A nanobody against a response regulatory domain-containing protein

The starting design is a 117-residue nanobody that sets all three CDR loops against its target, a response regulatory domain-containing protein. It covers a largely hydrophobic patch where a helix, strands and nearby loops meet, with charged residues alongside.

Target sequence: MIVDDHARFRAQAAELLRLERFSVVGTAETGAGGVELSRHLTPDLVLLDVALPDANGFDLVGAVHATGAAVVLTSSRSYHDYGTRVTDSGADGFISKAELTGEAIRSLLR

Starting nanobody: QVQLAESGGGLVQPGGSLRLSCSASGGTGRIHYMGWYRQAPGKQRELVASIRTLPEPETNYADSVKGRFTISRDNVEKRVYLEMNNLKPEDTAVYYCNAKSFLNEYWGQGTQVTVSS

The predicted pose of the binder on its target:
Amino acid sequence: MIVDDHARFRAQAAELLRLERFSVVGTAETGAGGVELSRHLTPDLVLLDVALPDANGFDLVGAVHATGAAVVLTSSRSYHDYGTRVTDSGADGFISKAELTGEAIRSLLR
Amino acid sequence: QVQLAESGGGLVQPGGSLRLSCSASGGTGRIHYMGWYRQAPGKQRELVASIRTLPEPETNYADSVKGRFTISRDNVEKRVYLEMNNLKPEDTAVYYCNAKSFLNEYWGQGTQVTVSS
């Protein structure tokens, strides 16, 4: 499942995930929509953008975890720009949008 | 951190059956892969059977156990089972449980399976 407010990124991320044999069960454009859809679809993995129109992705990690999903944060910024916030959020991982590749996705499962 | 506990090993005659169990406890990460490996004396550890949910649901078996062994998973209890039927002396080994979460891998302590007359 992909939560991001940019249609082009959602399409690119979905294509990469499908090439890596993932099933993309849904997408959302807002934090609230993403949490709600995760409750209905119970995905195994959510790609969660940090910068959403209605929320900060760091603050949503707990709610998405409650559905049983793993959470990988995505951002146009690098991991180092956030100091300890990625770790403090309890997210399962982080991939900058510039580094979102098939290898980055495969490495999540290693 | 996730901790794995194996059970169900023992001594059995050729043609016999055993059921191995592995339970995962601790940790907050989703486990997307669980498997059984074995190591006989003087040999390398080898995959016996595995079950995964990501990237897509899949089970795998070593050629030497296909049709005799069955892996299954209880997602609610975070357990994996290995049903071993028609056991042979060459199945004698220490059997290890393995689990993977995102970016982490865990191993059990192992359980001995001995197939002998």
């Amino acid at each position: 499942m992909i939560v991001d407010d940019h249609a082009r990124f959602r399409a690119q991320a979905a294509e990469l995930l499908r090439l890596e044999r993932f099933s993309v069960v849904g997408t959302a454009e807002t934090g609230a929509g993403g949490v709600e859809l995760s409750r209905h679809l119970t995905p195994d993995l959510v790609l969660l953008d940090v910068a959403l129109p209605d929320a900060n992705g760091f603050d949503l990690v707990g709610a998405v975890h409650a559905t049983g999903a793993a959470v990988v944060l995505t951002s146009s910024r690098s991991y180092h720009d956030y100091g300890t916030r990625v770790t403090d959020s309890g997210a399962d991982g982080f991939i900058s949008k510039a580094e979102l590749t098939g290898e980055a996705i495969r490495s999540l499962l290693r | 951190q996730v901790q794995l506990a194996e059970s169900g090993g023992g001594l059995v005659q050729p043609g016999g059956s055993l059921r191995l169990s592995c339970s995962a406890s601790g940790g907050t990460g989703r486990i997307h892969y669980m498997g059984w490996y074995r190591q006989a004396p003087g040999k390398q550890r080898e995959l016996v059977a595995s079950i995964r949910t990501l990237p897509e649901p899949e089970t795998n078996y070593a050629d030497s156990v296909k049709g005799r062994f069955t892996i299954s998973r209880d997602n609610v209890e975070k357990r994996v089972y290995l049903e071993m039927n028609n056991l042979k002396p060459e199945d004698t080994a220490v059997y290890y449980c393995n689990a993977k979460s995102f970016l982490n891998e865990y191993w059990g302590q192992g359980t001995q399976v001995t197939v002998s007359s």

Numbering runs sequentially along each chain and follows no antibody scheme. In CDR1, the binder's R30 lies against target D44 and A70, forming a salt bridge with D44 and a hydrogen bond to the backbone of target G68, while binder H32 rests on the target's helical L109. In CDR2, L54 touches target F22, D44 and L109, and its neighbour P55 touches target R21, F22 and L109. Target R21 also forms a salt bridge with binder E56 and sits near the like charge of binder R52. In CDR3, F102 spans target L45 and A70 on the strands and L108 and L109 on the helix, and binder L103 makes a main-chain hydrogen bond with target L108.

Every structure and every change in binding described here is computed, and none is measured. Each mutant is made from the best design so far, the template, and ranked against it for predicted binding.

1. Replacing E with Y, that is E to Y at position 56, gives a mutant that ranks lower than the starting design. The tyrosine still lies against target R21, but a hydrogen bond takes the place of the salt bridge. A bulky ring may be awkward beside this target loop, though one mutant cannot separate an effect of shape from one of charge. E56 stays.

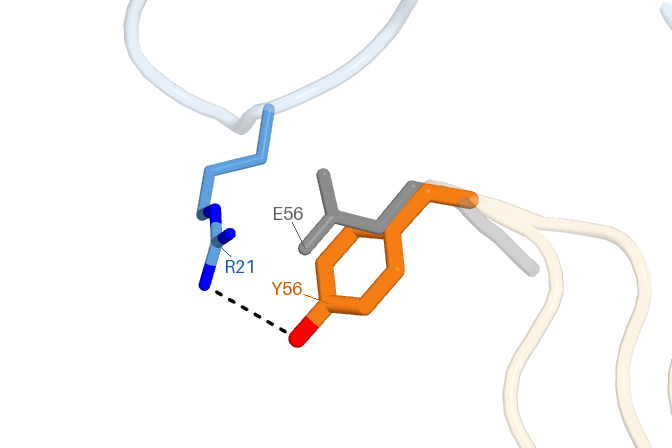
E to Y at position 56 beside target R21, with the old side chain gray, the new one orange and the target blue. Throughout, dashed lines are the polar contacts of just the one model drawn; some don't hold up in repeat predictions, and the text doesn't count them.

2. With L to I at position 54, the design ranks lower, and the leucine is kept. Isoleucine reaches the same target residues, F22, D44 and L109, although nearby the binder's E56 stops resting against target R21. The two side chains match in size and are both hydrophobic, so shape is the likely difference: branching next to the backbone may seat CDR2 less comfortably.

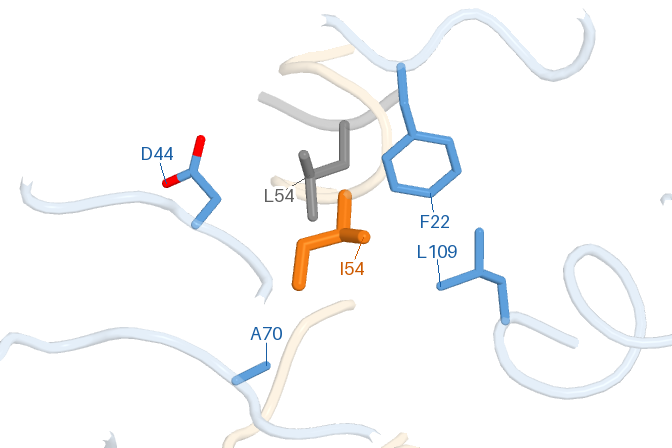
L to I at position 54, with target F22, D44, A70 and L109.

3. This mutant combines L to F at position 54 with E to G at position 56, and it ranks far lower. It cannot be placed reliably on the target, so there are no new contacts to inspect. Phenylalanine may be too large for the space between target F22, D44 and L109, and glycine may loosen the loop, but the two effects cannot be separated. Neither replacement is kept.

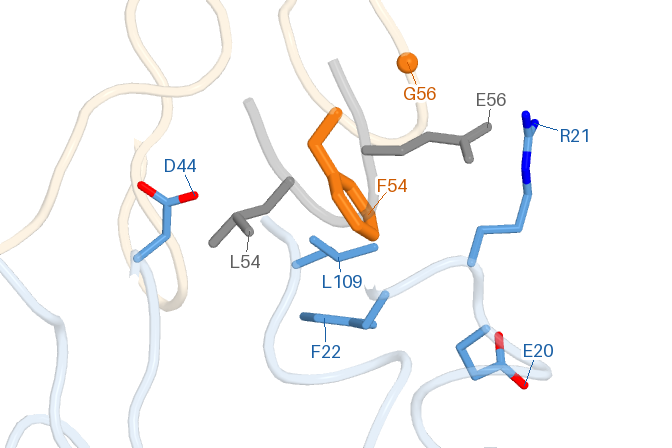
L to F at position 54 and E to G at position 56, with target E20, R21, F22, D44 and L109.

4. In CDR3, F to I at position 102 ranks higher and becomes the template. The ring touches target L45, A70, L108 and L109, whereas isoleucine keeps only A70 and L108. The contacts therefore do not explain the gain. One possibility is that a compact aliphatic group fits between the target's strands and helix more easily than a broad, rigid ring.

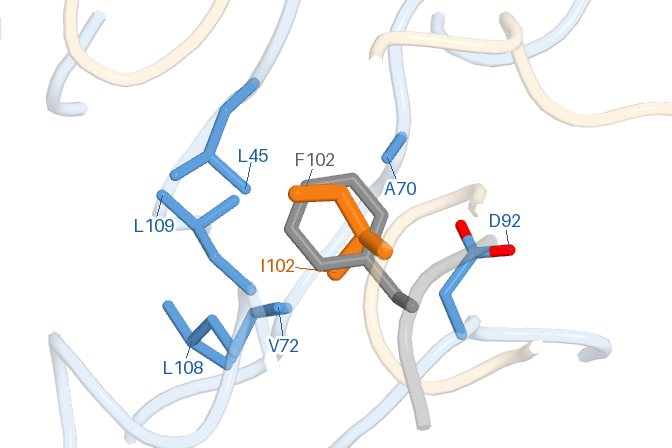
F to I at position 102, with target L45, A70, V72, D92, L108 and L109.

5. Made together, Y to F at position 33 and E to D at position 56 rank higher, and both pass into the template. Binder residue 33, in CDR1, has no persistent contact with the target with or without its hydroxyl. The shorter aspartate keeps the salt bridge to target R21 but, in this model, no longer lies along that side chain. The benefit could come from the geometry of the ion pair, from an effect of F33 within the nanobody, or from both.

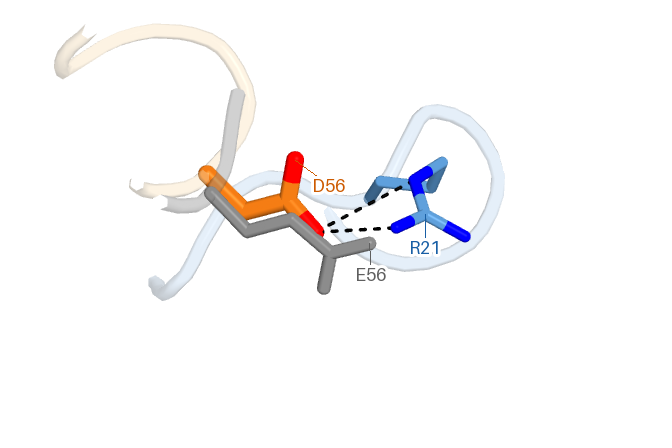
E to D at position 56, with target R21.

6. The replacement R to K at position 30 leaves the ranking about level. In the current template the arginine touches target G68 and hydrogen bonds to its backbone, without the salt bridge seen at the start. Lysine keeps those contacts, reaches target A69 and A70, and pairs with target D44. The added contacts bring no clear advantage, which suggests that either long, basic side chain serves here. The template keeps R30.

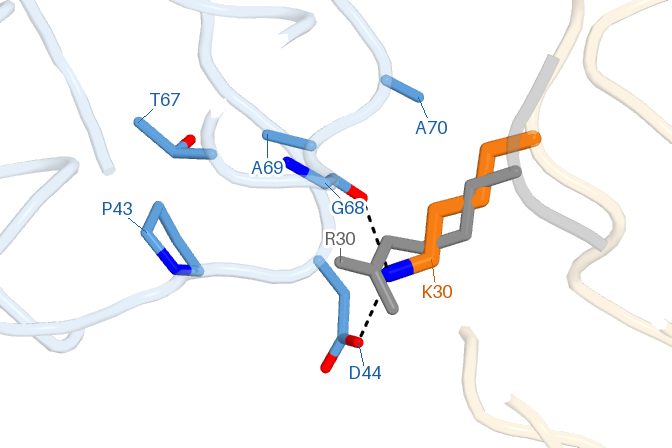
R to K at position 30, with target P43, D44, T67, G68, A69 and A70.

7. A mutant carrying P to L at position 55 ranks far lower and is set aside. The proline nestles against target R21, F22 and L109, while the leucine version has no dependable binding mode. Since leucine is also hydrophobic, the loss probably reflects what is particular to proline: a compact ring that restricts the backbone and may hold the CDR2 turn in shape.

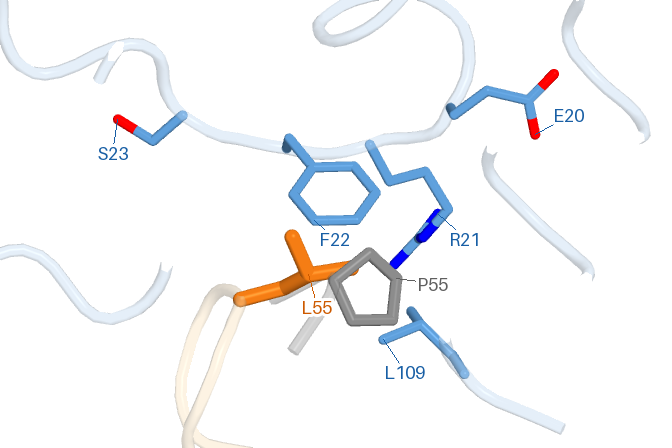
P to L at position 55, overlaid on the earlier design's pose, with target E20, R21, F22, S23 and L109.

8. After D to I at position 56, the design ranks about the same, so D56 remains. Isoleucine trades the salt bridge for simple packing against target R21. Elsewhere, binder R30 gains a hydrogen bond to the backbone of target P43, and binder R52 is no longer close to the positive charge of target R21. Either these shifts compensate, or the salt bridge contributes little.

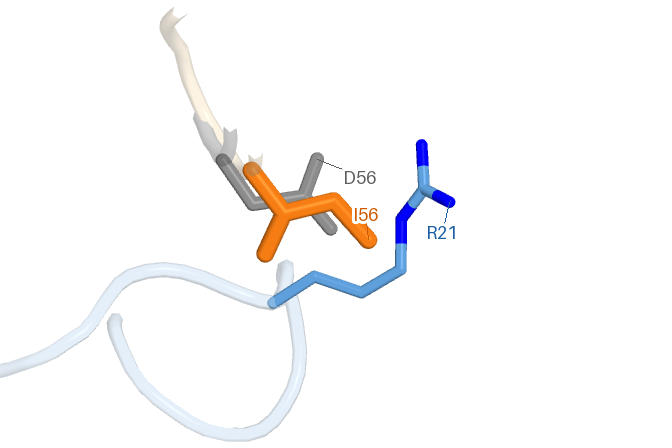
D to I at position 56, with target R21.

9. Changing L to H at position 54 puts the mutant far lower than the template, which stands. The leucine's contacts with target F22, D44 and L109 give way to a complex too uncertain to interpret. Histidine could in principle hydrogen bond to the aspartate, but its flat, polar ring is probably a poor partner for the hydrophobic side chains there.

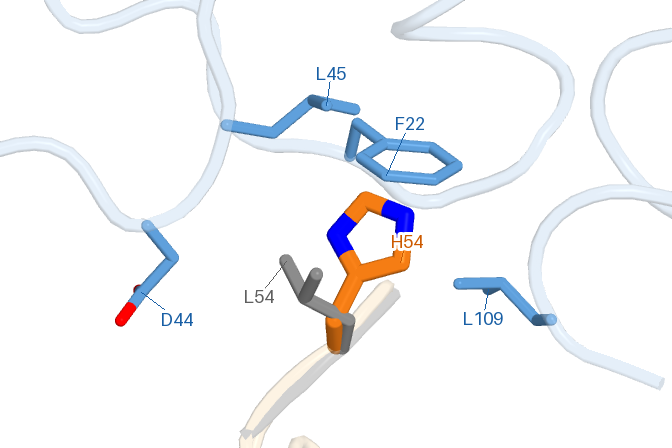
L to H at position 54, superposed on the earlier design's pose, with target F22, D44, L45 and L109.

10. A charge reversal, D to K at position 56, ranks roughly level with the template and is not adopted. The salt bridge is replaced by a positive charge close to target R21. Binder R52 ceases to be near that arginine, and binder R30 loses its packing against target G68. With acidic, aliphatic and basic residues all ranking alike, charge at position 56 seems to matter little, and the tyrosine result looks more like a problem of shape, albeit in an earlier template.

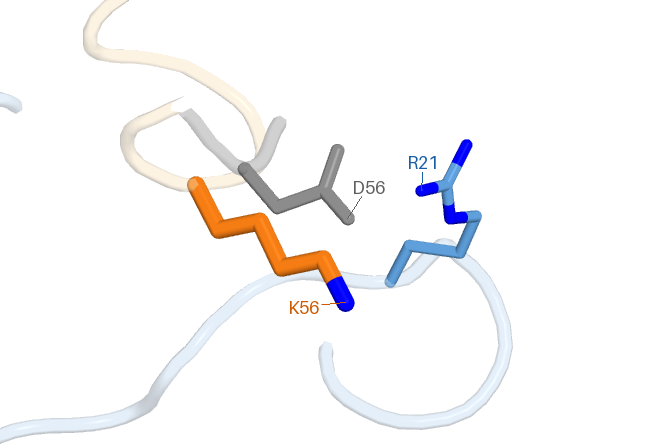
D to K at position 56, with target R21.

11. The mutant with L to N at position 54 ranks far lower, and leucine again stays. No trustworthy arrangement on the target emerges. Asparagine is close to leucine in outline but ends in a polar amide, so the result argues that hydrophobic contact with target F22 and L109 is what this position supplies. The isoleucine result suggests that its exact shape matters as well.

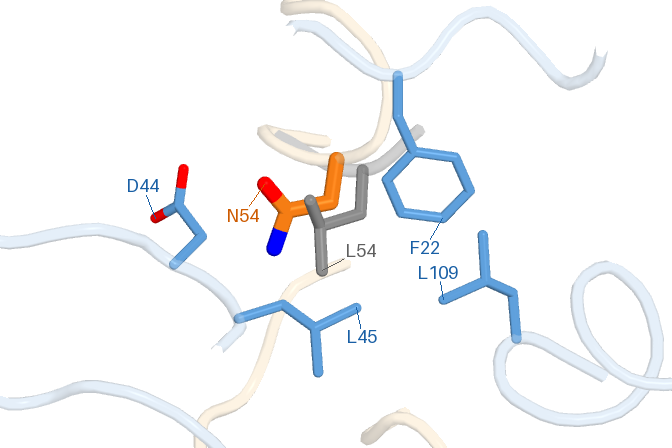
L to N at position 54, laid onto the earlier design's pose, with target F22, D44, L45 and L109.

12. In CDR1, R to L at position 30 ranks far lower and is dropped. Arginine donates a hydrogen bond to the backbone of target G68, which a leucine side chain cannot do, and the mutant's position on the target is left in doubt. Given that lysine is tolerated, the site appears to want a long, positively charged donor near the target's loop backbone and acidic D44.

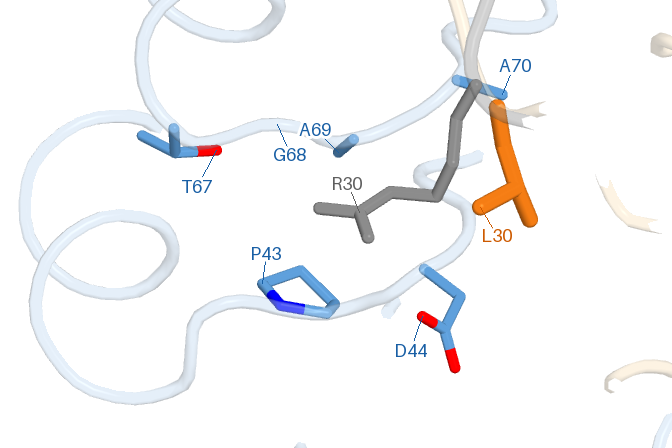
R to L at position 30, with target P43, D44, T67, G68, A69 and A70.

13. For T to G at position 53, the ranking is far lower, leaving the template unchanged. Threonine only grazes target D44, and glycine makes no lasting contact, but the effects spread. Binder L54 loses target F22, binder I102 moves from target D92 to L45 and A70, and binder L103 picks up target D92. The threonine may brace CDR2 so that its neighbouring leucine is properly presented, a job flexible glycine would do poorly.

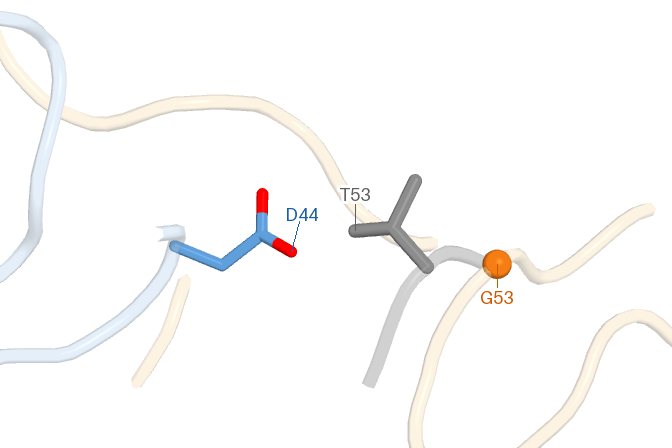
T to G at position 53, with target D44.

14. Adding a methyl group, through S to T at position 101, sends the design far lower, so serine is retained. The serine just brushes target L108, and threonine has no consistent target contact. Binder R30 gains a hydrogen bond to the backbone of target T67, binder I102 exchanges target D92 for A70, and binder L54 once more loses target F22. The branched residue may disturb CDR3 enough to shift how the whole nanobody sits.

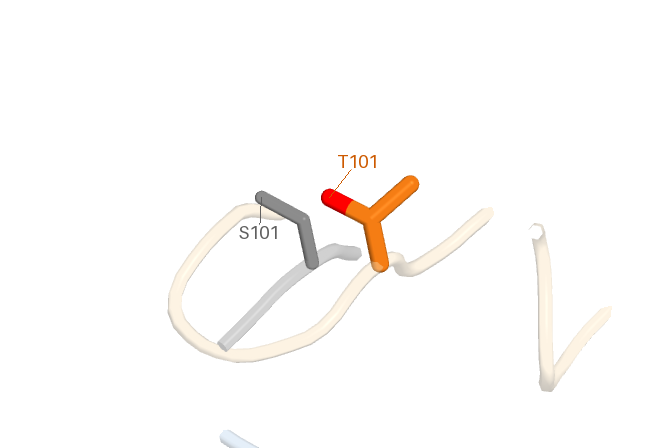
S to T at position 101, with no target residue near enough to be drawn.

15. The reversion I to F at position 102 ranks lower, and I102 stays. In this template isoleucine touches target D92 and L108; phenylalanine keeps these and adds target L45, A70, V72 and L109. The same preference thus appears in both directions and in different backgrounds. The ring's wider reach does not account for it, and may come with crowding.

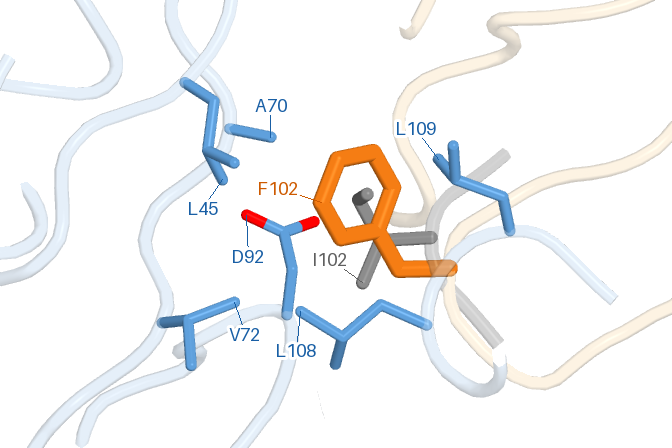
I to F at position 102, with target L45, A70, V72, D92, L108 and L109.

16. With R to Y at position 52, the mutant ranks far lower and is not carried forward. The binder's arginine sits near target R21, an apparently unfavorable pairing of like charges, yet the tyrosine version finds no convincing placement. The contacts offer no explanation. R52 may support the conformation of CDR2, or there may be no room for a ring.

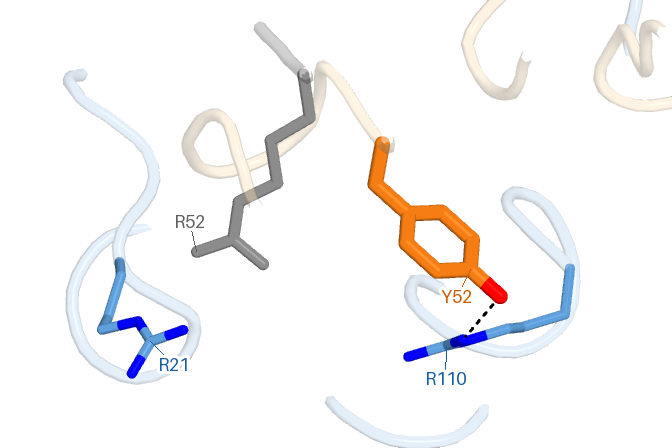
R to Y at position 52, with target R21 and R110.

17. Pairing H to L at position 32 with L to N at position 103 makes no appreciable difference to the ranking, and the template holds. Where histidine rests on target L109, leucine only skims target D44 and L109, while binder T53 comes to lie against D44. Asparagine at 103 keeps the main-chain hydrogen bond with target L108, loses the packing there, and adds a hydrogen bond to the backbone of target D92. The replacements could each be neutral, or they could cancel.

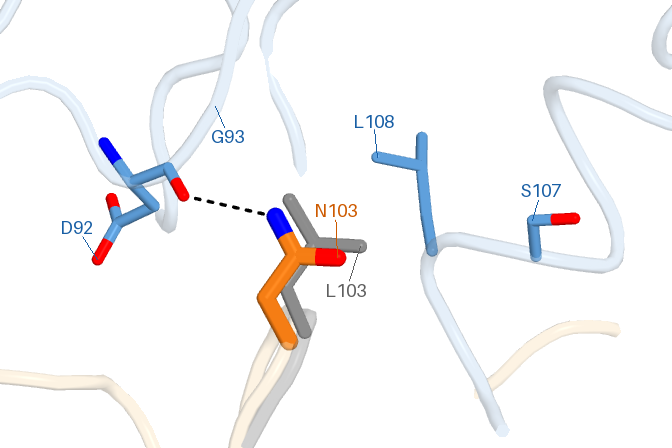
L to N at position 103 in the double mutant, with target D92, G93, S107 and L108.

18. On its own, L to N at position 103 ranks higher and becomes the template. Asparagine preserves both the main-chain hydrogen bond and the packing with target L108 while bonding to the backbone of target D92, and binder I102 gains contact with target L45. The amide plausibly helps by tying CDR3 to a target loop as well as the helix. This mutant differs from the previous one only in keeping H32, which suggests that leucine at 32 offsets the benefit.

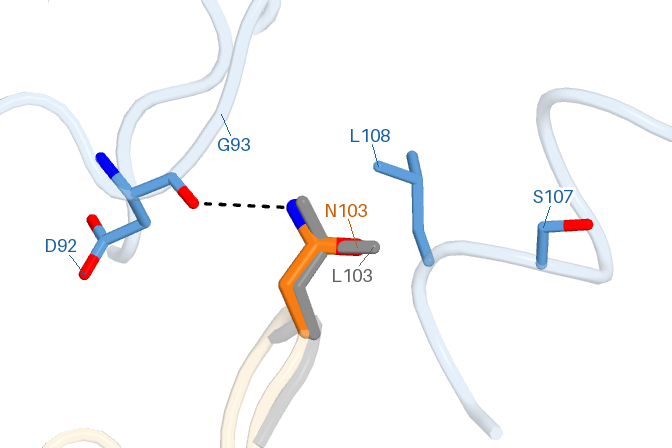
L to N at position 103, with target D92, G93, S107 and L108.

The best design is mutant 18, which carries Y to F at position 33, E to D at position 56, F to I at position 102 and L to N at position 103. It ranks far higher than the start for predicted binding, and its interface is modelled with confidence.

Final nanobody: QVQLAESGGGLVQPGGSLRLSCSASGGTGRIHFMGWYRQAPGKQRELVASIRTLPDPETNYADSVKGRFTISRDNVEKRVYLEMNNLKPEDTAVYYCNAKSINNEYWGQGTQVTVSS

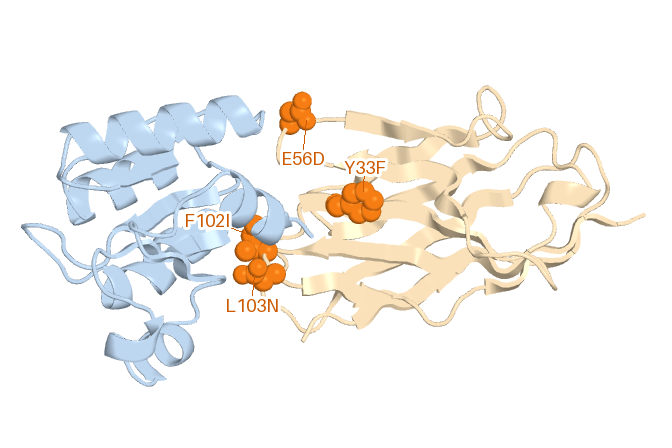
The whole final complex, with the target pale blue, the binder pale orange and the side chains that differ from the start as orange spheres.

Against this target, the predictions favor a closely fitted hydrophobic CDR2 tip, with binder L54 and P55 set against target F22 and L109. Polar residues at 54 and leucine at 55 are very costly, and even isoleucine at 54 falls short. In CDR3 they favor isoleucine over phenylalanine at 102, against target L45, D92 and L108, followed by an asparagine at 103 that hydrogen bonds to the target backbone. In CDR1 they favor arginine or lysine over leucine at 30, beside the target's G68 loop, and apparently histidine at 32, against target L109.

Binder position 56 is more forgiving, accepting aspartate, isoleucine or lysine next to target R21, though tyrosine ranks below glutamate. The predictions also favor leaving binder R52, T53 and S101 alone: they make little direct contact, but the replacement tried at each ranks far lower, perhaps because they shape the loops that carry the interface.